The target is an antibiotic biosynthesis monooxygenase from Microbacterium.

Target sequence: MSELTGVGRFTFKDGQVEEFKRLSERCMQIVREQDTGTLQYDIFVSDDQSEAVVIERYRDSKAHTEHLEHIGPDLLNAVIATTATVEGWTLGNPTEEVRQKLADTEVRLLPTFLSLNGDA

Starting nanobody (VHH), numbered sequentially along the chain: QVQLQESGGGLVQAGGSLKLSCTASGLELEGFPLGWFRQIARKKREFVASINRRGGRTNYLDSVKGRFIISRDDAKNTLYLQMNSLKPEDTAVYYCAAQNGLGIYSNPEFYEYWGQGTQVTVSS

The predicted pose of the binder on its target:
């Protein structure tokens, strides 16, 4: 099984951090209730409340796809509407199907180079 | 305050070419993935082409691949669509759009900013 790590960096529009937090709580609830292969879903907000980093870990490419389907475009759009900029990465070695889907987005794919906990 | 404005549309004979431009004000296009969409009356907007924020990766609707070329000039705050070998079925209103996100380039729901549209009419 090849785990995938997702990283997102969000910089908020003025006055939008509380809406981002509210929507993030909704995303977390979806993960708790619906995802079956999400191993990590952590959201960090800077002390000055200007940006967030989200770290997501998925058992495999199927789990990654399931998560995206559970979140859906409406909730994702609402989160992004709170931000001035967003950057996203997928780290690891996805299936060809997921690799092709990522190529249709701004998400950057970085394959594994070295991993403490074994080969990818 | 944010405005995207298309230009360069018009009437052209089949087999001809047009170059569309989209200039932004109130928004710096640098850093945004950008796209072109088109709309035939009473239908949903159809994806035509996209270009990622750095300009190195492009995607095209299959029926326009090889005929249309998307490009960006961030220094001029402008997005382009070169349309060659035009066909009557390319007749539509063309829209430029900017995505502030990580959504699928071909899904118009992920685009926050839109232009007003420019008519392209291809006669037989």

All structures and binding effects described here are computed, not measured.

## Variant 1: Y105N

Binding-wise, the Y105N variant is predicted to be impaired. The binder's Tyr105, in CDR3, lies along target residues Asp104, Thr105 and Glu106, where a helix gives way to a loop. Asparagine keeps the main-chain hydrogen bond to Asp104 and still touches Asp104 and Thr105, but loses the hydrogen bond to the Thr105 backbone and all contact with Glu106.

The binder's Asn59 and Ser106 gain hydrogen bonds to target Asp104, which apparently do not make up for the reach and surface of the aromatic ring. The starting design remains the incumbent.

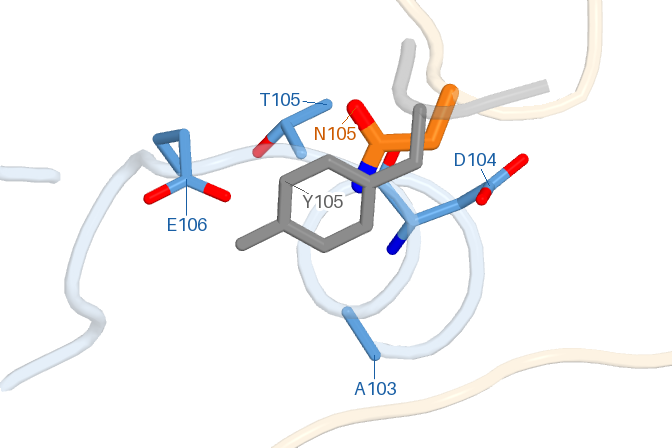
Y105N beside target Asp104, Thr105 and Glu106, with the old side chain in gray, the new one in orange and target residues in blue. Dashes in these pictures mark polar contacts in a single prediction; the discussion ignores those that don't recur across predictions.

## Variant 2: I104P

Binding is modelled for I104P, which helps it. Position 104 of the binder's CDR3 only grazes target Asp104 and Thr105, whether it holds isoleucine or proline. The differences lie elsewhere: the binder's Asn100 now rests against target Ile80, and its Glu109 is no longer close to the like-charged target Asp74.

Proline restricts the backbone, so it may hold CDR3 in a shape that suits the target. I104P is carried forward as the incumbent.

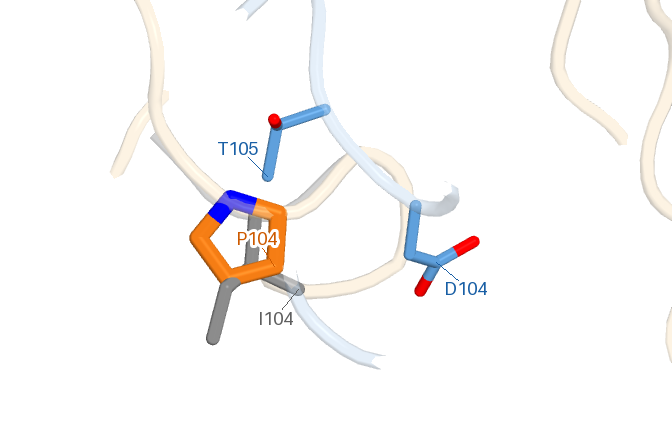
I104P with target Asp104 and Thr105.

## Variant 3: N52F

If the binder undergoes N52F, its complex with the target is expected to form less readily. Asn52, in CDR2, makes only slight contact with target Glu106, while phenylalanine lies against both Thr105 and Glu106.

The binder's Arg53 and Arg57, however, lose hydrogen bonds to the backbone of target Val86 and Thr105, respectively, and its Asn100 leaves target Ile80. Like charges also draw together, binder Arg54 with target Arg108 and binder Glu109 with target Asp74. On this incumbent, fitting the ring seems to cost more than its contacts return, and the substitution is dropped.

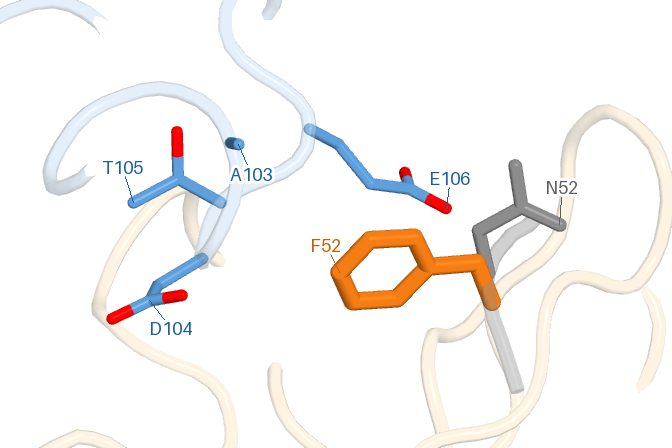
N52F with target Ala103, Asp104, Thr105 and Glu106.

## Variant 4: N52K

The N52K variant is also impaired in the predictions. Lysine reaches farther than asparagine, touching target Glu106 and donating a hydrogen bond to the Thr105 backbone, while the binder's Arg57 loses its own bond to that backbone.

One donor thus seems to replace another, and the new positive charge forms no salt bridge with Glu106. Confining a long, flexible side chain for so little return may explain the result. The incumbent stands.

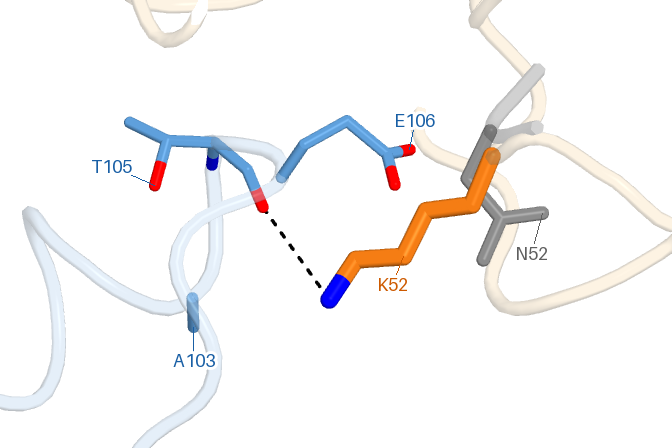
N52K with target Ala103, Thr105 and Glu106.

## Variant 5: G101Q

Modelled binding is badly hurt by G101Q. The binder's Gly101, in CDR3, sits just within reach of target Ile80, Val86 and Glu106. With glutamine there, the complex cannot be modelled reliably, so there are no new contacts to compare.

Glycine fits tight spaces and allows backbone angles that other residues disfavor, and either property could matter here. The incumbent keeps Gly101.

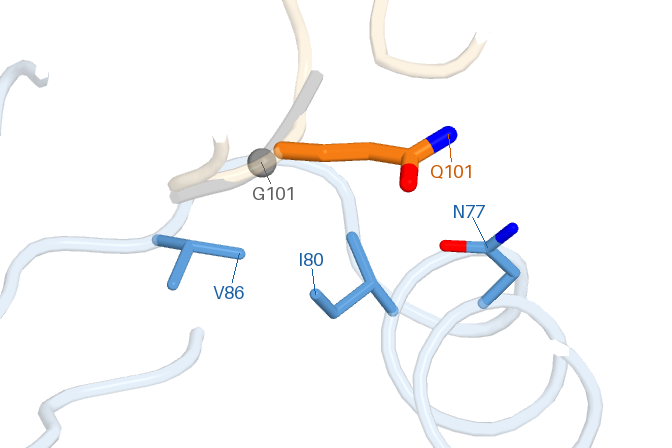
G101Q with target Asn77, Ile80 and Val86.

## Variant 6: R53H+G103P+Y105T

With R53H+G103P+Y105T, the complex is expected to form far less readily. In the incumbent, Arg53 of CDR2 hydrogen-bonds to the backbone of target Val86 and holds target Glu106 through a salt bridge, a main-chain hydrogen bond and close packing. In CDR3, Gly103 brushes target Asp104 and Thr105, and Tyr105 spans target residues 104 to 106.

The variant has no dependable binding geometry. Histidine lacks arginine's length and steady charge, proline constrains a flexible position, and threonine removes a ring. Any of these could be responsible, and none is kept.

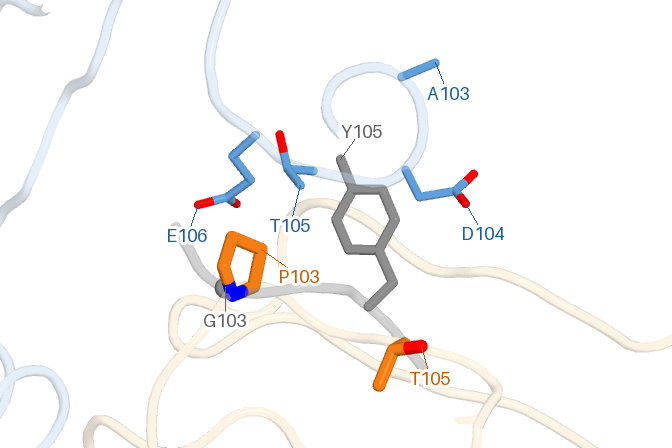
Y105T and G103P with target Ala103, Asp104, Thr105 and Glu106.

## Variant 7: N100D

In terms of predicted binding, the N100D variant is impaired. The binder's Asn100, in CDR3, rests on target Ile80 and hydrogen-bonds to the Thr83 backbone. Aspartate loses that bond and only skims Ile80. Binder Leu102 also loses target Glu87 and Gly88, binder Arg53 loses its bond to target Val86, and binder Glu109 again approaches target Asp74.

Aspartate is about the size of asparagine, so charge is the likely problem: a carboxylate is poorly suited to a hydrophobic neighbor and cannot donate to a backbone carbonyl. The incumbent is unchanged.

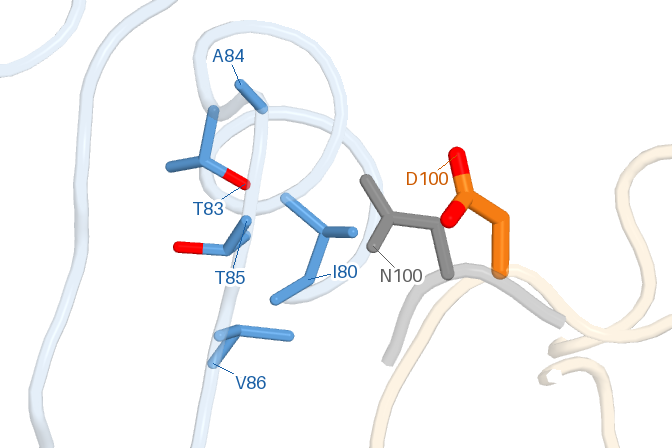
N100D with target Ile80, Thr83, Ala84, Thr85 and Val86.

## Variant 8: N100W+L102N+Y113T

Binding is computed for N100W+L102N+Y113T, which hurts it severely. All three positions are in CDR3. In the incumbent, Asn100 meets target Ile80 and Thr83, and Tyr113 lightly touches target Lys13. Leu102 covers the target's strand from Val86 to Gly88, along with Glu106 and Val107.

No trustworthy complex emerges. Tryptophan may crowd position 100, and asparagine at 102 puts a polar group against two target valines, but the effects cannot be separated. The set is discarded.

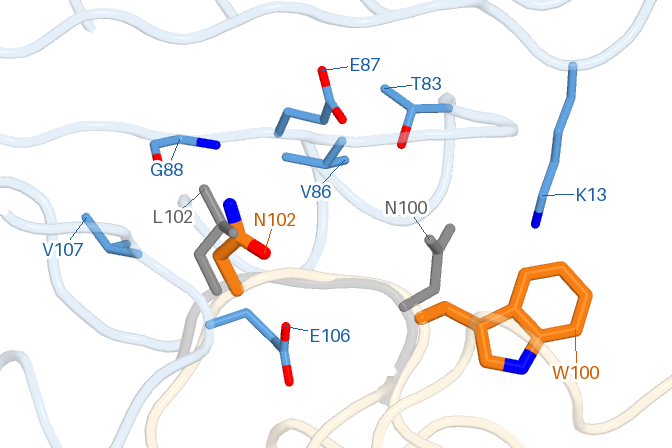
L102N and N100W with target Lys13, Thr83, Val86, Glu87, Gly88, Glu106 and Val107.

## Variant 9: N100F

If the binder takes N100F, the complex is predicted to form less readily. Phenylalanine touches target Ile80, Thr83 and Ala84, but gives up asparagine's hydrogen bond to the Thr83 backbone. Binder Leu102 loses target Gly88, and binder Glu112 loses its salt bridge with target Lys13.

The ring's bulk may be nudging the rest of CDR3 out of place. Together with N100D, this suggests that the position suits a compact, uncharged residue. Asn100 stays.

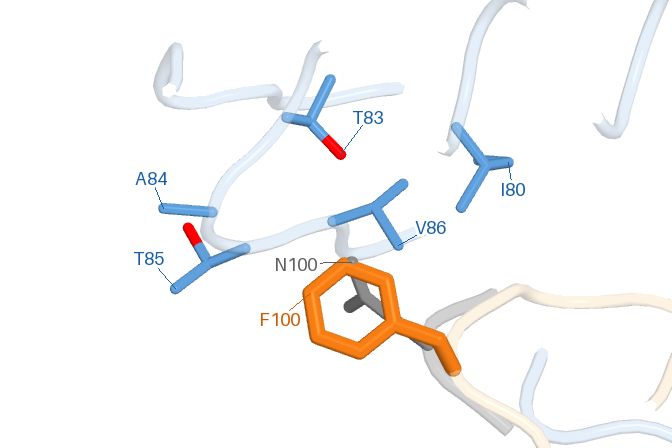
N100F with target Ile80, Thr83, Ala84, Thr85 and Val86.

## Variant 10: E112L

Binding-wise, the E112L variant is predicted to be improved. The binder's Glu112, late in CDR3, forms a salt bridge with target Lys13. Leucine gives this up and lies against Asn77 on a target helix. Binder Asn100 switches its hydrogen bond from the target's Thr83 backbone to Asn77, and binder Leu102 trades target Glu87 and Gly88 for Phe10 and Leu76.

CDR3 appears to settle toward the helix and make more hydrophobic contact. A surface salt bridge competes with water and may be worth less than this packing. E112L joins I104P in the incumbent.

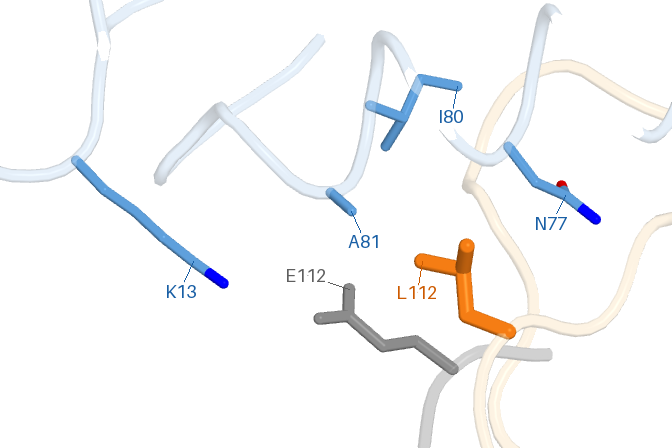
E112L with target Lys13, Asn77, Ile80 and Ala81.

## Variant 11: Y105P+E109L+F110W

In the model, Y105P+E109L+F110W hurts binding. Of these CDR3 substitutions, Y105P changes the contacts most. Proline has no backbone NH to donate, and it keeps only a contact with target Asp104, losing all of tyrosine's hydrogen bonds and its packing with Thr105 and Glu106. Leu109 preserves glutamate's contacts with target Pro73 and Asn77, and Trp110 covers target Pro73 and Leu76 as phenylalanine does.

Binder Leu102 loses target Phe10 and Val86, and binder Ser106 loses a bond to target Asp104. In exchange, binder Gly101 bonds to the target's Glu106 backbone and binder Leu112 reaches target Ala81. Losing the tyrosine is a plausible cause, given Y105N, but is not isolated here. The incumbent holds.

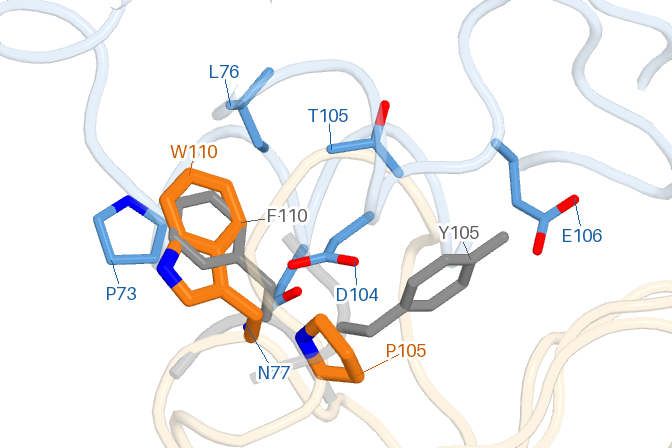
Y105P and F110W with target Pro73, Leu76, Asn77, Asp104, Thr105 and Glu106.

## Variant 12: N52F

When the present incumbent undergoes N52F, the complex is expected to form more readily. As in variant 3, phenylalanine replaces a marginal contact with packing against target Thr105 and Glu106, and binder Arg57 loses its bond to Thr105. Binder Pro104 now leans on target Thr105 as binder Tyr105 leaves it, and binder Leu102 loses target Phe10.

This time binder Arg53 keeps its bond to target Val86, binder Asn100 stays on target Ile80, and no new like-charge pairs appear. The two backgrounds differ only by E112L, which suggests that the resettled CDR3 lets the ring fit with less disruption. N52F is carried forward.

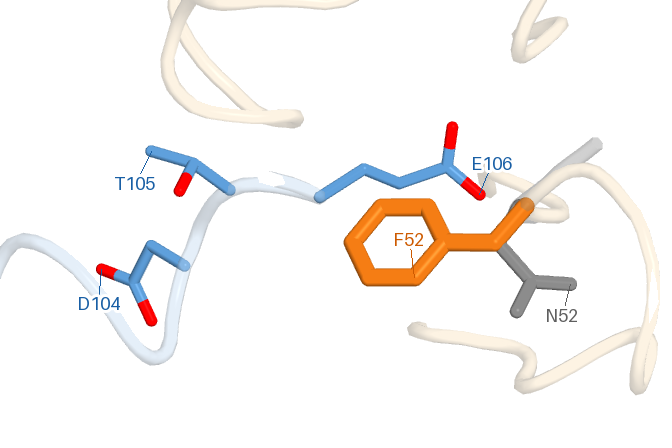
N52F with target Asp104, Thr105 and Glu106.

## Variant 13: G31N+F32Y+F110Y

Predicted binding is improved in the G31N+F32Y+F110Y variant. Gly31 and Phe32, in CDR1, have no consistent contact with the target. Asn31 now rests against Thr85 on the target's strand, and Tyr32 comes just within reach of target Lys13, Thr83 and Ala84. In CDR3, Tyr110 covers target Pro73 and Leu76 as phenylalanine does.

A wider role for CDR1 could explain the gain, though no single substitution can be credited. All three enter the incumbent.

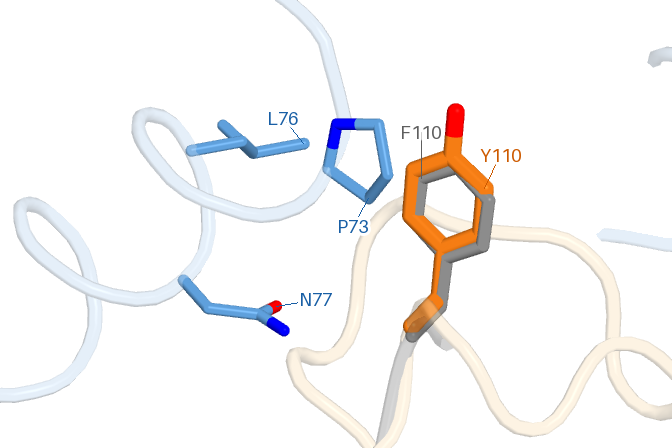
F110Y with target Pro73, Leu76 and Asn77.

## Variant 14: N31H

Binding is modelled for N31H, which neither helps nor hurts it appreciably. Histidine touches target Thr85 just as asparagine does, and the other contacts are unchanged. This CDR1 position seems to accept either polar side chain. The incumbent retains Asn31.

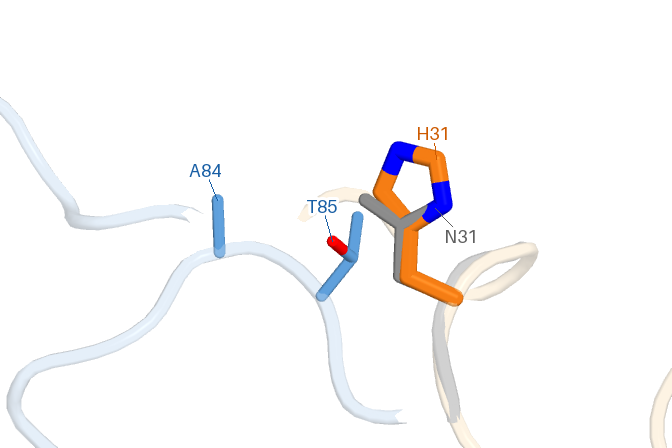
N31H with target Ala84 and Thr85.

## Variant 15: P33I

If the binder undergoes P33I, the complex is expected to form less readily. Both proline and isoleucine at this CDR1 position lie against target Glu106. Elsewhere, binder Asn31 leaves target Thr85, binder Asn100 loses its bond to target Asn77, and binder Leu102 leaves target Ile80. Binder Gly101 gains a main-chain bond to target Glu106, and binder Leu112 touches target Ala81.

Proline's compact, rigid ring may help position both CDR1 and the neighboring CDR3. Pro33 stays.

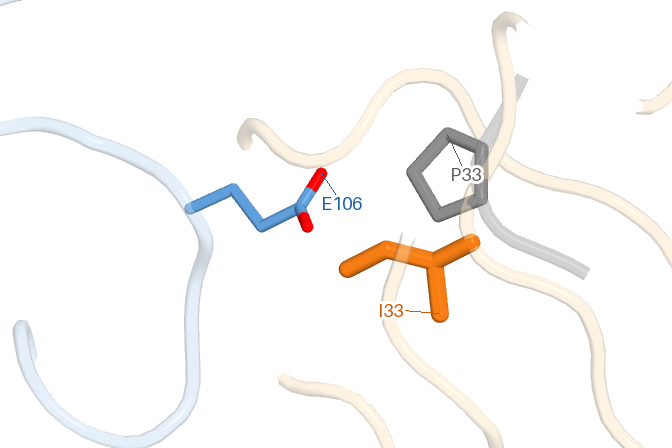
P33I with target Glu106.

## Variant 16: N100S

The N100S variant is essentially unchanged in predicted binding. Serine keeps the contact with target Ile80 but lacks asparagine's hydrogen bond to target Asn77. Binder Leu112 gains target Ala81, while binder Leu102 loses target Ile80.

The hydrogen bond therefore looks dispensable on this incumbent. Alongside the earlier aspartate and phenylalanine results, this suggests that small size and neutrality matter more at position 100. The incumbent keeps Asn100.

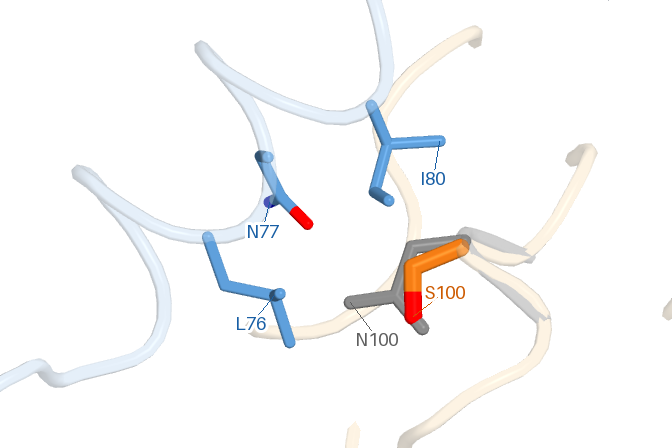
N100S with target Leu76, Asn77 and Ile80.

## Best design

The best design carries G31N+F32Y+N52F+I104P+F110Y+E112L. It is predicted to bind far better than the starting nanobody, and its interface is modelled with confidence.

Final sequence: QVQLQESGGGLVQAGGSLKLSCTASGLELENYPLGWFRQIARKKREFVASIFRRGGRTNYLDSVKGRFIISRDDAKNTLYLQMNSLKPEDTAVYYCAAQNGLGPYSNPEYYLYWGQGTQVTVSS

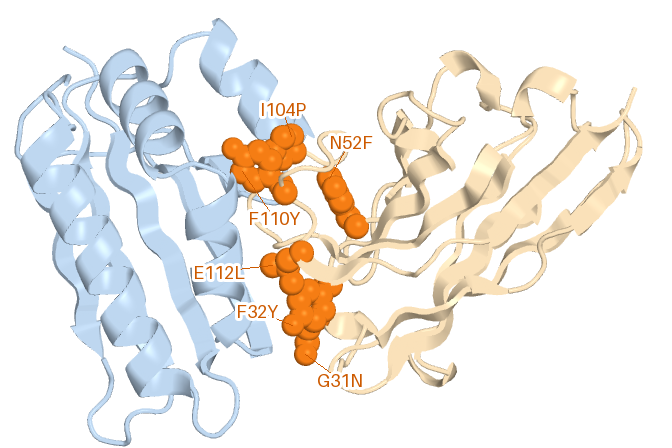
The whole final complex, with the target in pale blue, the binder in pale orange and side chains that differ from the start as orange spheres.

## What the target wants from a binder

The predictions favor a binder that holds both the target's Ala103 to Val107 segment and its helix face from Pro73 to Ile80. At the first site, binder Arg53 supplies a long, positive side chain that pairs with target Glu106 and reaches the Val86 backbone, while binder Arg57 bonds to the target's Ala103 backbone. The binder does better with tyrosine than asparagine at 105, and than isoleucine with proline at both 33 and 104. Phenylalanine at 52 is favored only once Leu112 is present.

Along the helix, the favored contacts are largely hydrophobic. Binder Leu102 sits among target Leu76, Ile80, Val86 and Val107, and an aromatic ring at binder position 110 covers target Pro73 and Leu76. Leucine at 112, against target Asn77 and Ile80, is preferred to a salt-bridging glutamate. Binder position 100 suits a small, neutral residue such as asparagine or serine, and position 31 accepts asparagine or histidine against target Thr85.

The predictions disfavor bulk or negative charge at binder position 100, lysine at 52 and, most strongly among single substitutions, glutamine in place of Gly101. Binder Arg53 and Leu102 are changed only in combinations, so their importance is inferred mainly from their contacts. Throughout, an added contact seems to pay only when the surrounding loops keep their fit.